The target is a DUF6817 domain-containing protein from Luteibacter anthropi.

Target sequence: MTTIEAHAERETLLGRLFVLGAQAQAHGSRTLDAHLAGTYDILLRWGAAPSTCVAGMFHSVYGTNAFRHRCLSGDERGTLEGFIGTDAERLVYLFSVSDRPAALIQALSYDGDAPTLVHRVTGEAIAVTRDELHELLAIECANLLEQRATAGFLEKIVGLSDEQRIALVGRAAARDLVSHVRPEAP

Starting minibinder: SELTPEEKVATDRRERRAILLAFRGTSNADTLKVLERMLRNPKISPILRPLAEEFYRKYLPRYEREKRQ

In silico complex, binder last:
């Protein structure tokens, strides 16, 4: 993808985010769309799959365990699927309904071939793949990094061995997290 | 809380650009679904409402022609 194509895709996604109402919603000292666009930018810098980057742009439109506002209800998944496609929408849905980051780490610790995420509201066990869990973890790390929420979970990720960190989030993300989360930089 | 004239112009440009971009590559059926949702929203921006109405008038006849197959 060229730089011009990437910019055009980003602007289209922002337009879609806007018509869903994200720009009017406060998020700390910024708007929600500014945070969501920043998360997309971090994931793109990490070389995440296209659907993962798009899911980052829309990661809280259904609300999350940490952010209650909803641009769309759970009954409106077809609307988001029409805008971002099935693969990205599924990641946004899973991100919204999981008790992250704890649920993601717990699911990745399961050593069988059928990991699940428990829906934080209904208790339903949702079948997922290990690839999906890694993608959701990358989105969560990008989400926290964008907000400069570097204490807690991101400190734990940076404290892992290089091999462990790379296995969880990939080489580019692992390197980026170390450079931004360390307590002091020269 | 009250926008300056410059901020109002910038907001108008952003909203117009956003709606023009949002529906590129979106099917007529999905476009109409989003537009209907926007028009049902009582809190929709007064700038955005007439644009959504204009787009709805444009896309509704195209969708109805597609259904007449």

All structures and binding effects described here, however plausible, are computed predictions rather than measurements.

Problem 1. In the starting binder, our first baseline, Ile19 rests on target Val19 and Phe23 on target Phe83, while Arg37 engages target Cys71, Leu72 and Glu76. What does p.Ile19Arg/p.Phe23Met/p.Arg37Tyr do?

Solution. Predicted affinity falls sharply, and no reliable binding arrangement emerges. Placing a charge against valine, removing an aromatic ring and giving up a salt bridge could each contribute.

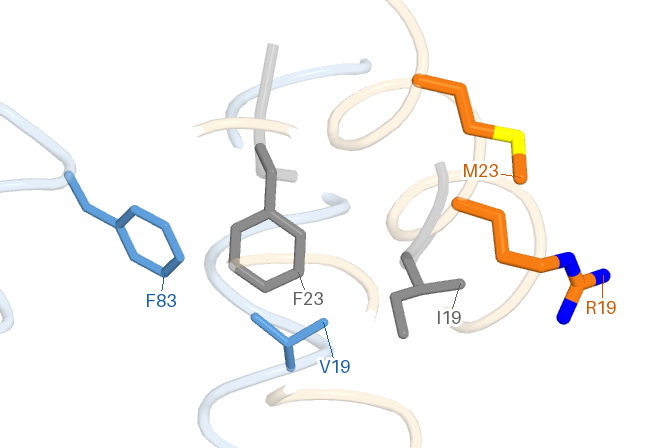
Mutations p.Phe23Met/p.Ile19Arg are overlaid on the baseline pose, with old side chains gray, new ones orange, and target Val19 and Phe83 blue. Throughout, dashed lines are the polar contacts of just the one model drawn; the text follows the consensus of the predictions, so the two can differ.

Problem 2. Binder Leu21 lies against target Glu11, and Phe23 against target Phe83. How does p.Leu21Val/p.Phe23Tyr fare?

Solution. The predicted loss is large, leaving the binder's placement uncertain. Valine may reach too little, or tyrosine's hydroxyl may suit a nonpolar contact poorly; this round cannot separate them.

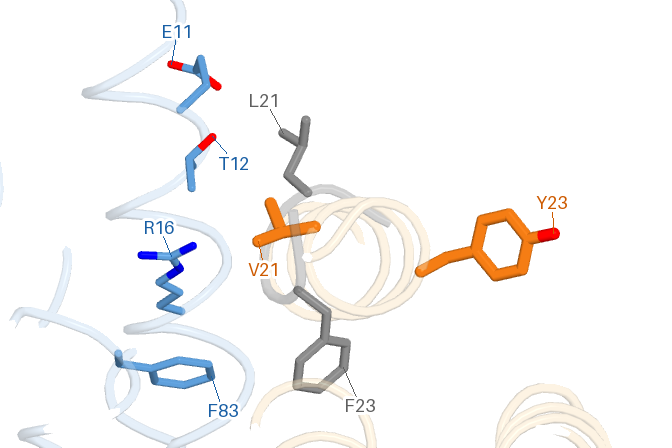
Mutations p.Phe23Tyr/p.Leu21Val are overlaid on the baseline pose near target Glu11 and Phe83.

Problem 3. Binder Ala18 touches target Phe18, Ala22 sits against target Gly15, Arg16 and Val19, and binder Asn28 has no lasting contact. What follows from p.Ala18Leu/p.Ala22Gly/p.Asn28Pro?

Solution. Predicted affinity rises, making this the baseline. Leu18 spans target Leu14, Gly15 and Phe18, Gly22 only grazes the surface, and Pro28 stays unengaged. Binder Ile19 gains target Phe18 and Phe23 gains target Val19, although Thr26 loses its hydrogen bond to target Arg16 and Asp30 leaves target Gly82. Broader nonpolar packing plausibly outweighs those losses, but the credit belongs to the set.

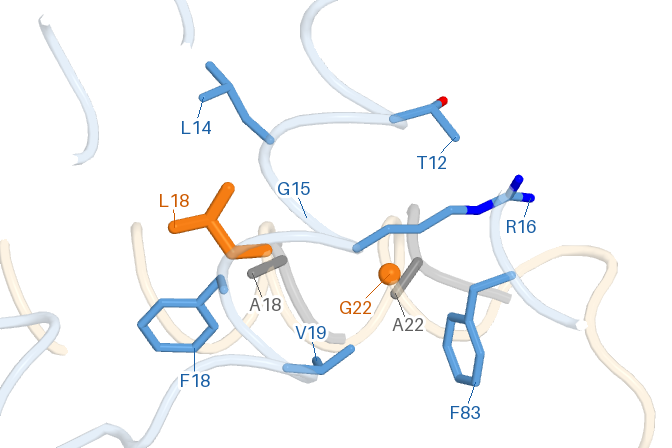
Mutations p.Ala22Gly/p.Ala18Leu appear with target Leu14, Gly15, Arg16, Phe18 and Val19.

Problem 4. Binder Arg17 forms a salt bridge with target Glu11, and Leu48 meets target Phe18 and Gln23. What happens with p.Arg17Lys/p.Leu48His?

Solution. The pair is predicted to destabilize the complex. His48 keeps target Phe18 and hydrogen-bonds to Gln23, but Lys17 scarcely reaches target Glu11, and binder Arg37 loses a hydrogen bond to the target's Leu20 backbone. The lost polar links may outweigh the new ones.

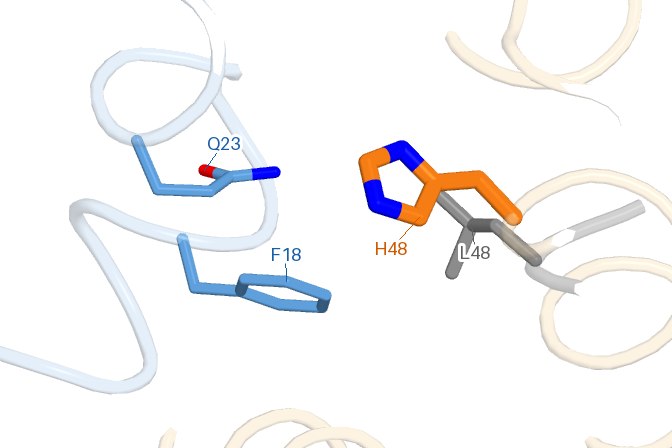
Mutation p.Leu48His appears with target Phe18 and Gln23.

Problem 5. Binder Ile19 contacts target Phe18, while the binder's loop residue Ile44 has no regular partner. What does p.Ile19Leu/p.Ile44His bring?

Solution. Predicted affinity holds about level, and the baseline stays. Leu19 still meets target Phe18, suggesting that a similar hydrophobic side chain serves here, and His44 remains unengaged.

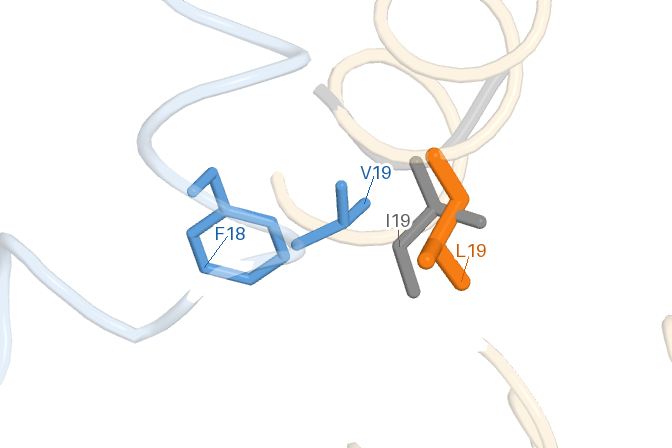
Mutation p.Ile19Leu appears with target Phe18 and Val19.

Problem 6. On the binder's second helix, Val34 touches target Val19 and Phe83. Nearby Arg37 hydrogen-bonds to the target backbone at Leu20 and Cys71 and pairs with Glu76. What comes of p.Val34Ile/p.Arg37Leu?

Solution. A large predicted loss results. The binder shifts, with Ile34 on target Thr79 and Phe83, and Leu37 on target Thr79. Leucine's side chain can supply neither hydrogen bonds nor charge, a likely cause, though isoleucine's bulk may contribute.

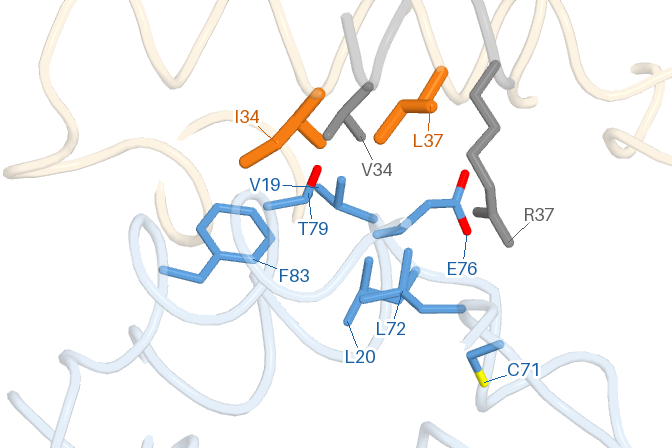
Mutations p.Arg37Leu/p.Val34Ile appear with target Val19, Leu20, Cys71, Glu76, Thr79 and Phe83.

Problem 7. Asp12, on the binder's first helix, makes no persistent target contact. What is the effect of p.Asp12Glu?

Solution. It is predicted to stabilize the complex and joins the baseline. Glu12 also lacks a persistent partner, so contacts do not explain the result. Glutamate's greater helix propensity is one possibility.

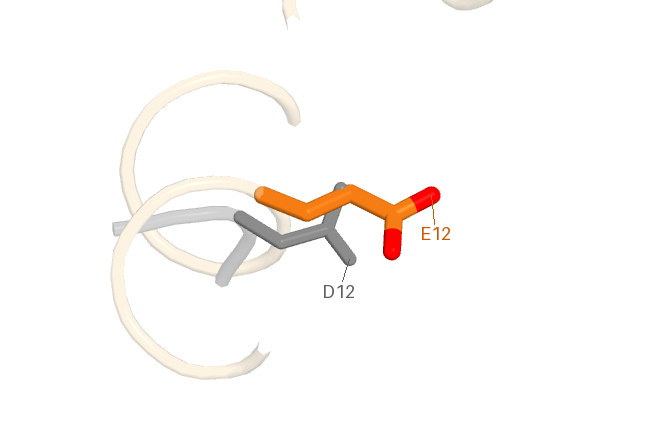
Mutation p.Asp12Glu is shown with no target residue near enough to draw.

Problem 8. Arg68, on the binder's third helix, likewise has no lasting target contact. What about p.Arg68Ala?

Solution. Predicted affinity is essentially unchanged, and the mutation is not kept. Ala68 also stays clear of the target.

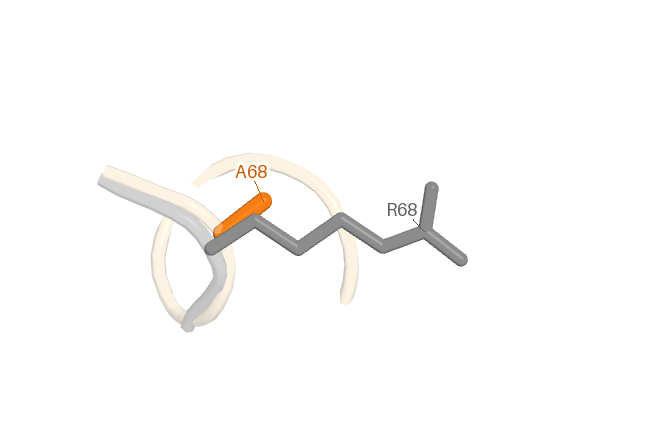
Mutation p.Arg68Ala is shown with the old binder overlaid on the new pose and no target residue nearby.

Problem 9. Binder Leu21 meets target Glu11, Lys33 brushes target Thr79, and Val34 contacts target Val19 and Phe83. How does p.Leu21Phe/p.Lys33Leu/p.Val34Asp compare?

Solution. Predicted affinity falls steeply, with no dependable pose. Aspartate's charge against a hydrophobic patch is a reasonable suspect, although the other mutations may share the blame.

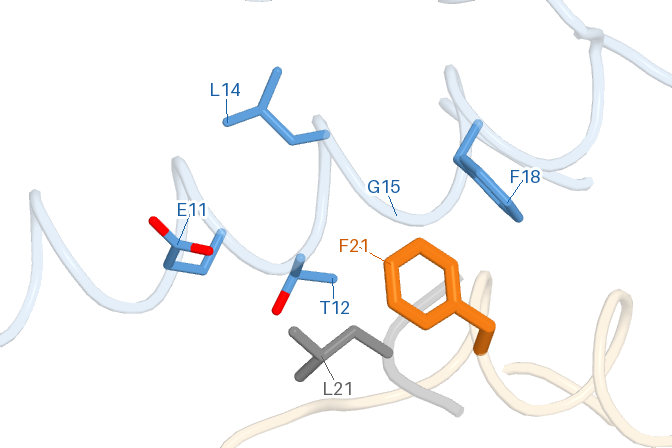
Mutation p.Leu21Phe appears with target Glu11, Thr12, Leu14, Gly15 and Phe18.

Problem 10. Binder Leu18 and Leu48 both touch target Phe18, while Phe23 covers target Val19 and Phe83. What does p.Leu18Ala/p.Phe23Gln/p.Leu48Phe do?

Solution. The combination is predicted to destabilize the complex greatly, and its geometry becomes uncertain. Alanine and glutamine probably strip away hydrophobic packing; the part played by Phe48 is unknown.

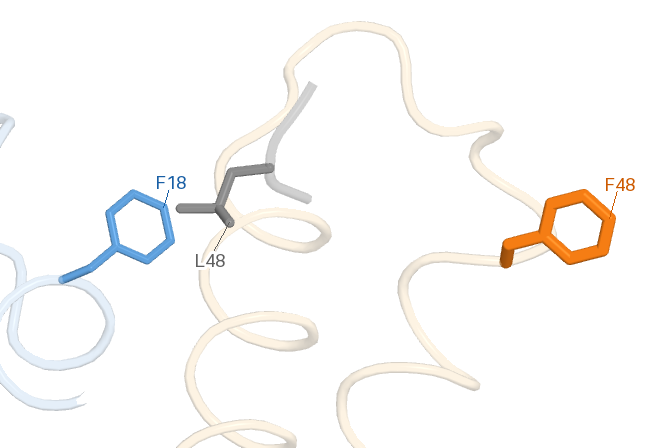
Mutation p.Leu48Phe is overlaid on the baseline pose beside target Phe18.

Problem 11. Binder Glu15 leans on target Phe18, Arg17 pairs with target Glu11, and Phe23 meets target Val19 and Phe83. What follows from p.Glu15Arg/p.Arg17His/p.Phe23Leu?

Solution. The predicted loss is severe, and the binder cannot be placed reliably. Shorter, mostly neutral histidine likely forfeits the salt bridge, and leucine may not fill the phenyl ring's space.

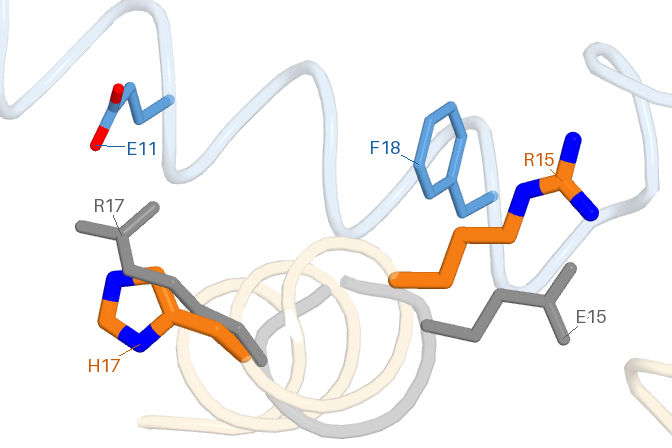
Mutations p.Glu15Arg/p.Arg17His appear with target Glu11 and Phe18.

Problem 12. Binder Arg17 bridges to target Glu11, and the backbone of Gly22 hydrogen-bonds to target Arg16. What happens with p.Arg17Val/p.Gly22Lys?

Solution. Predicted affinity falls far below the baseline, without a trustworthy pose. Valine cannot pair with glutamate, and lysine may crowd a spot where the helices approach closely.

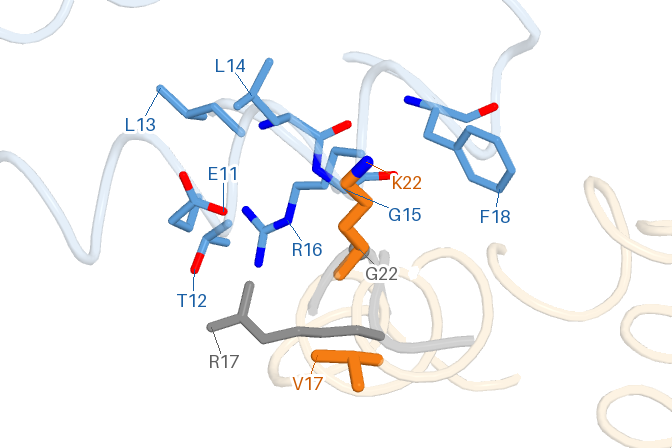
Mutations p.Gly22Lys/p.Arg17Val are overlaid on the baseline pose near target Glu11, Gly15 and Arg16.

Problem 13. Binder Ile19 now touches target Phe18 and Val19, and the binder's loop residue Thr26 touches target Phe83. How does p.Ile19Met/p.Thr26Val fare?

Solution. There is a predicted gain, and both mutations enter the baseline. The partners stay the same, so the reason is unclear. Flexible methionine may fit more snugly, or valine, with a methyl replacing threonine's hydroxyl, may better suit the aromatic ring.

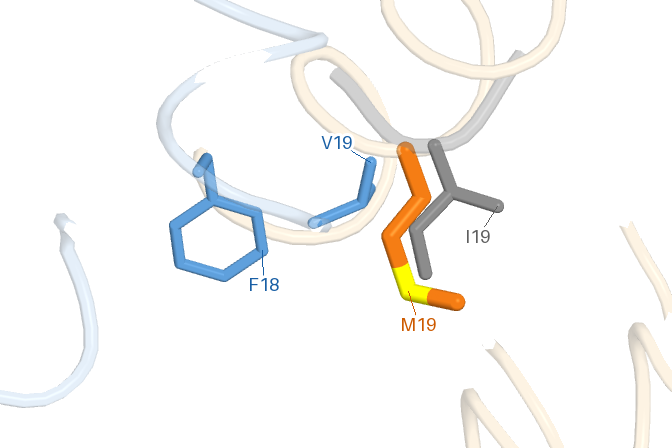
Mutation p.Ile19Met appears with target Phe18 and Val19.

Problem 14. Binder Leu18 lies over target Gly15 and Phe18. What does p.Leu18Tyr bring?

Solution. Predicted affinity hardly moves, so leucine stays. Tyr18 adds target Leu14, and binder Met38 and Asn41 reach target Ala22 and Gln23 respectively, but Met19 loses target Val19. The position apparently accepts a ring without profiting from it.

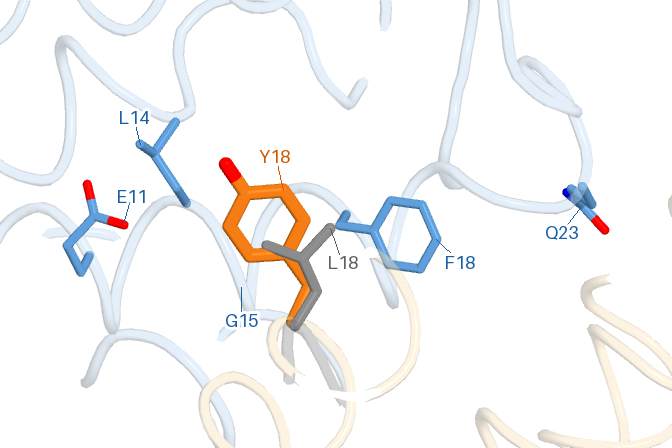
Mutation p.Leu18Tyr appears with target Leu14, Gly15, Phe18 and Gln23.

Problem 15. Binder Leu18 contacts target Gly15 and Phe18, Gly22 bonds to target Arg16, and Arg37 holds target Leu20, Cys71 and Glu76. What comes of p.Leu18Tyr/p.Gly22Asn/p.Arg37Tyr?

Solution. This round gives a large predicted loss and no credible pose. Since Tyr18 alone is tolerated, suspicion falls on crowding by Asn22, removal of Arg37's polar links, or both.

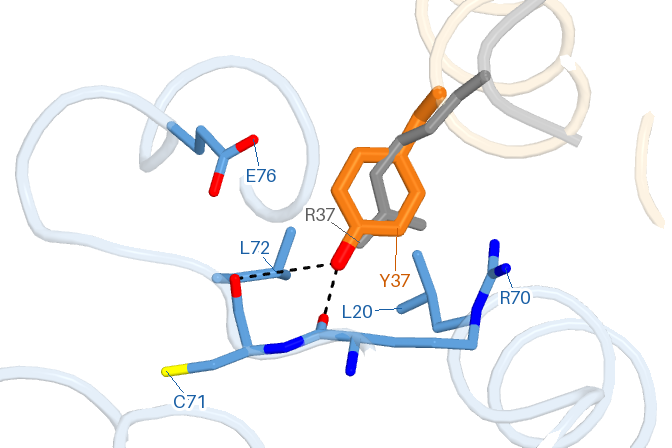
Mutation p.Arg37Tyr appears with target Leu20, Arg70, Cys71, Leu72 and Glu76.

Problem 16. Binder Val26 rests on target Phe83, and Lys33 grazes target Thr79. What is the effect of p.Val26Phe/p.Lys33Val?

Solution. Predicted affinity falls. Phe26 reaches target Gly82 as well as Phe83, and Val33 still only grazes target Thr79, so contacts offer little explanation. The ring may strain the loop, or valine may weaken the helix.

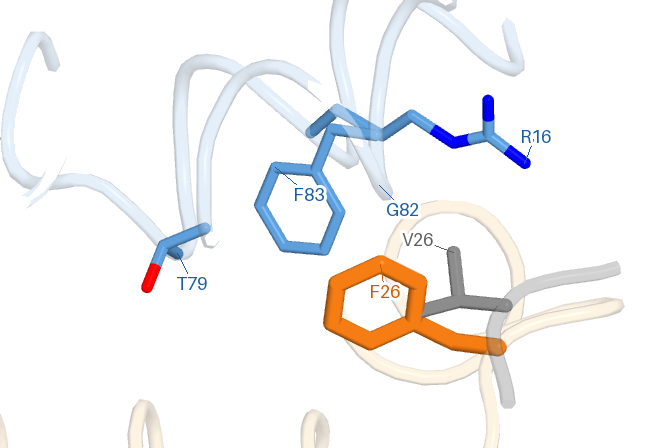
Mutation p.Val26Phe appears with target Arg16, Thr79, Gly82 and Phe83.

The best design comes from round 13 and carries p.Asp12Glu/p.Ala18Leu/p.Ile19Met/p.Ala22Gly/p.Thr26Val/p.Asn28Pro. It shows a large predicted gain over the start, with a confidently modelled interface.

Final sequence: SELTPEEKVATERRERRLMLLGFRGVSPADTLKVLERMLRNPKISPILRPLAEEFYRKYLPRYEREKRQ

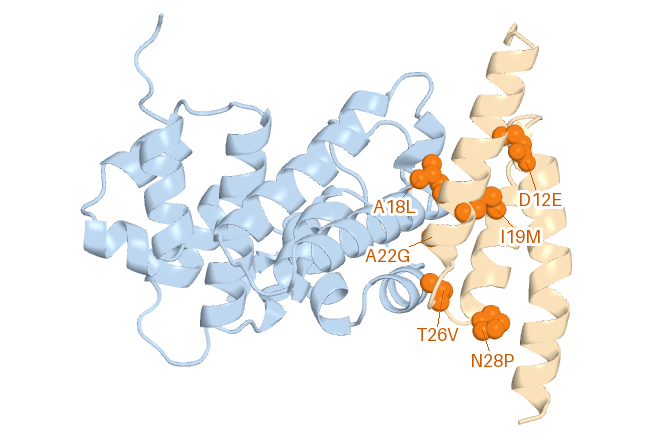
The final complex has the target in pale blue, the binder in pale orange and mutated side chains as orange spheres.

The predictions favor a binder that covers target Phe18, Val19 and Phe83 with nonpolar side chains. On the binder, that means leucine or tyrosine at 18, a hydrophobic residue such as methionine at 19, phenylalanine at 23, compact valines at 26 and 34, and leucine at 48. Binder position 22 appears best kept tiny, with its backbone bonding to target Arg16. Glutamate is preferred to aspartate at binder position 12, despite lacking a steady contact.

Around this patch, the predictions favor keeping binder Arg17 for target Glu11, and binder Arg37 for target Glu76 and the Leu20 and Cys71 backbone. Every round replacing either arginine or binder Phe23 brings a predicted loss, though always alongside other mutations. With the same caveat, the predictions argue against charge at binder positions 19 and 34 and against larger side chains at 22.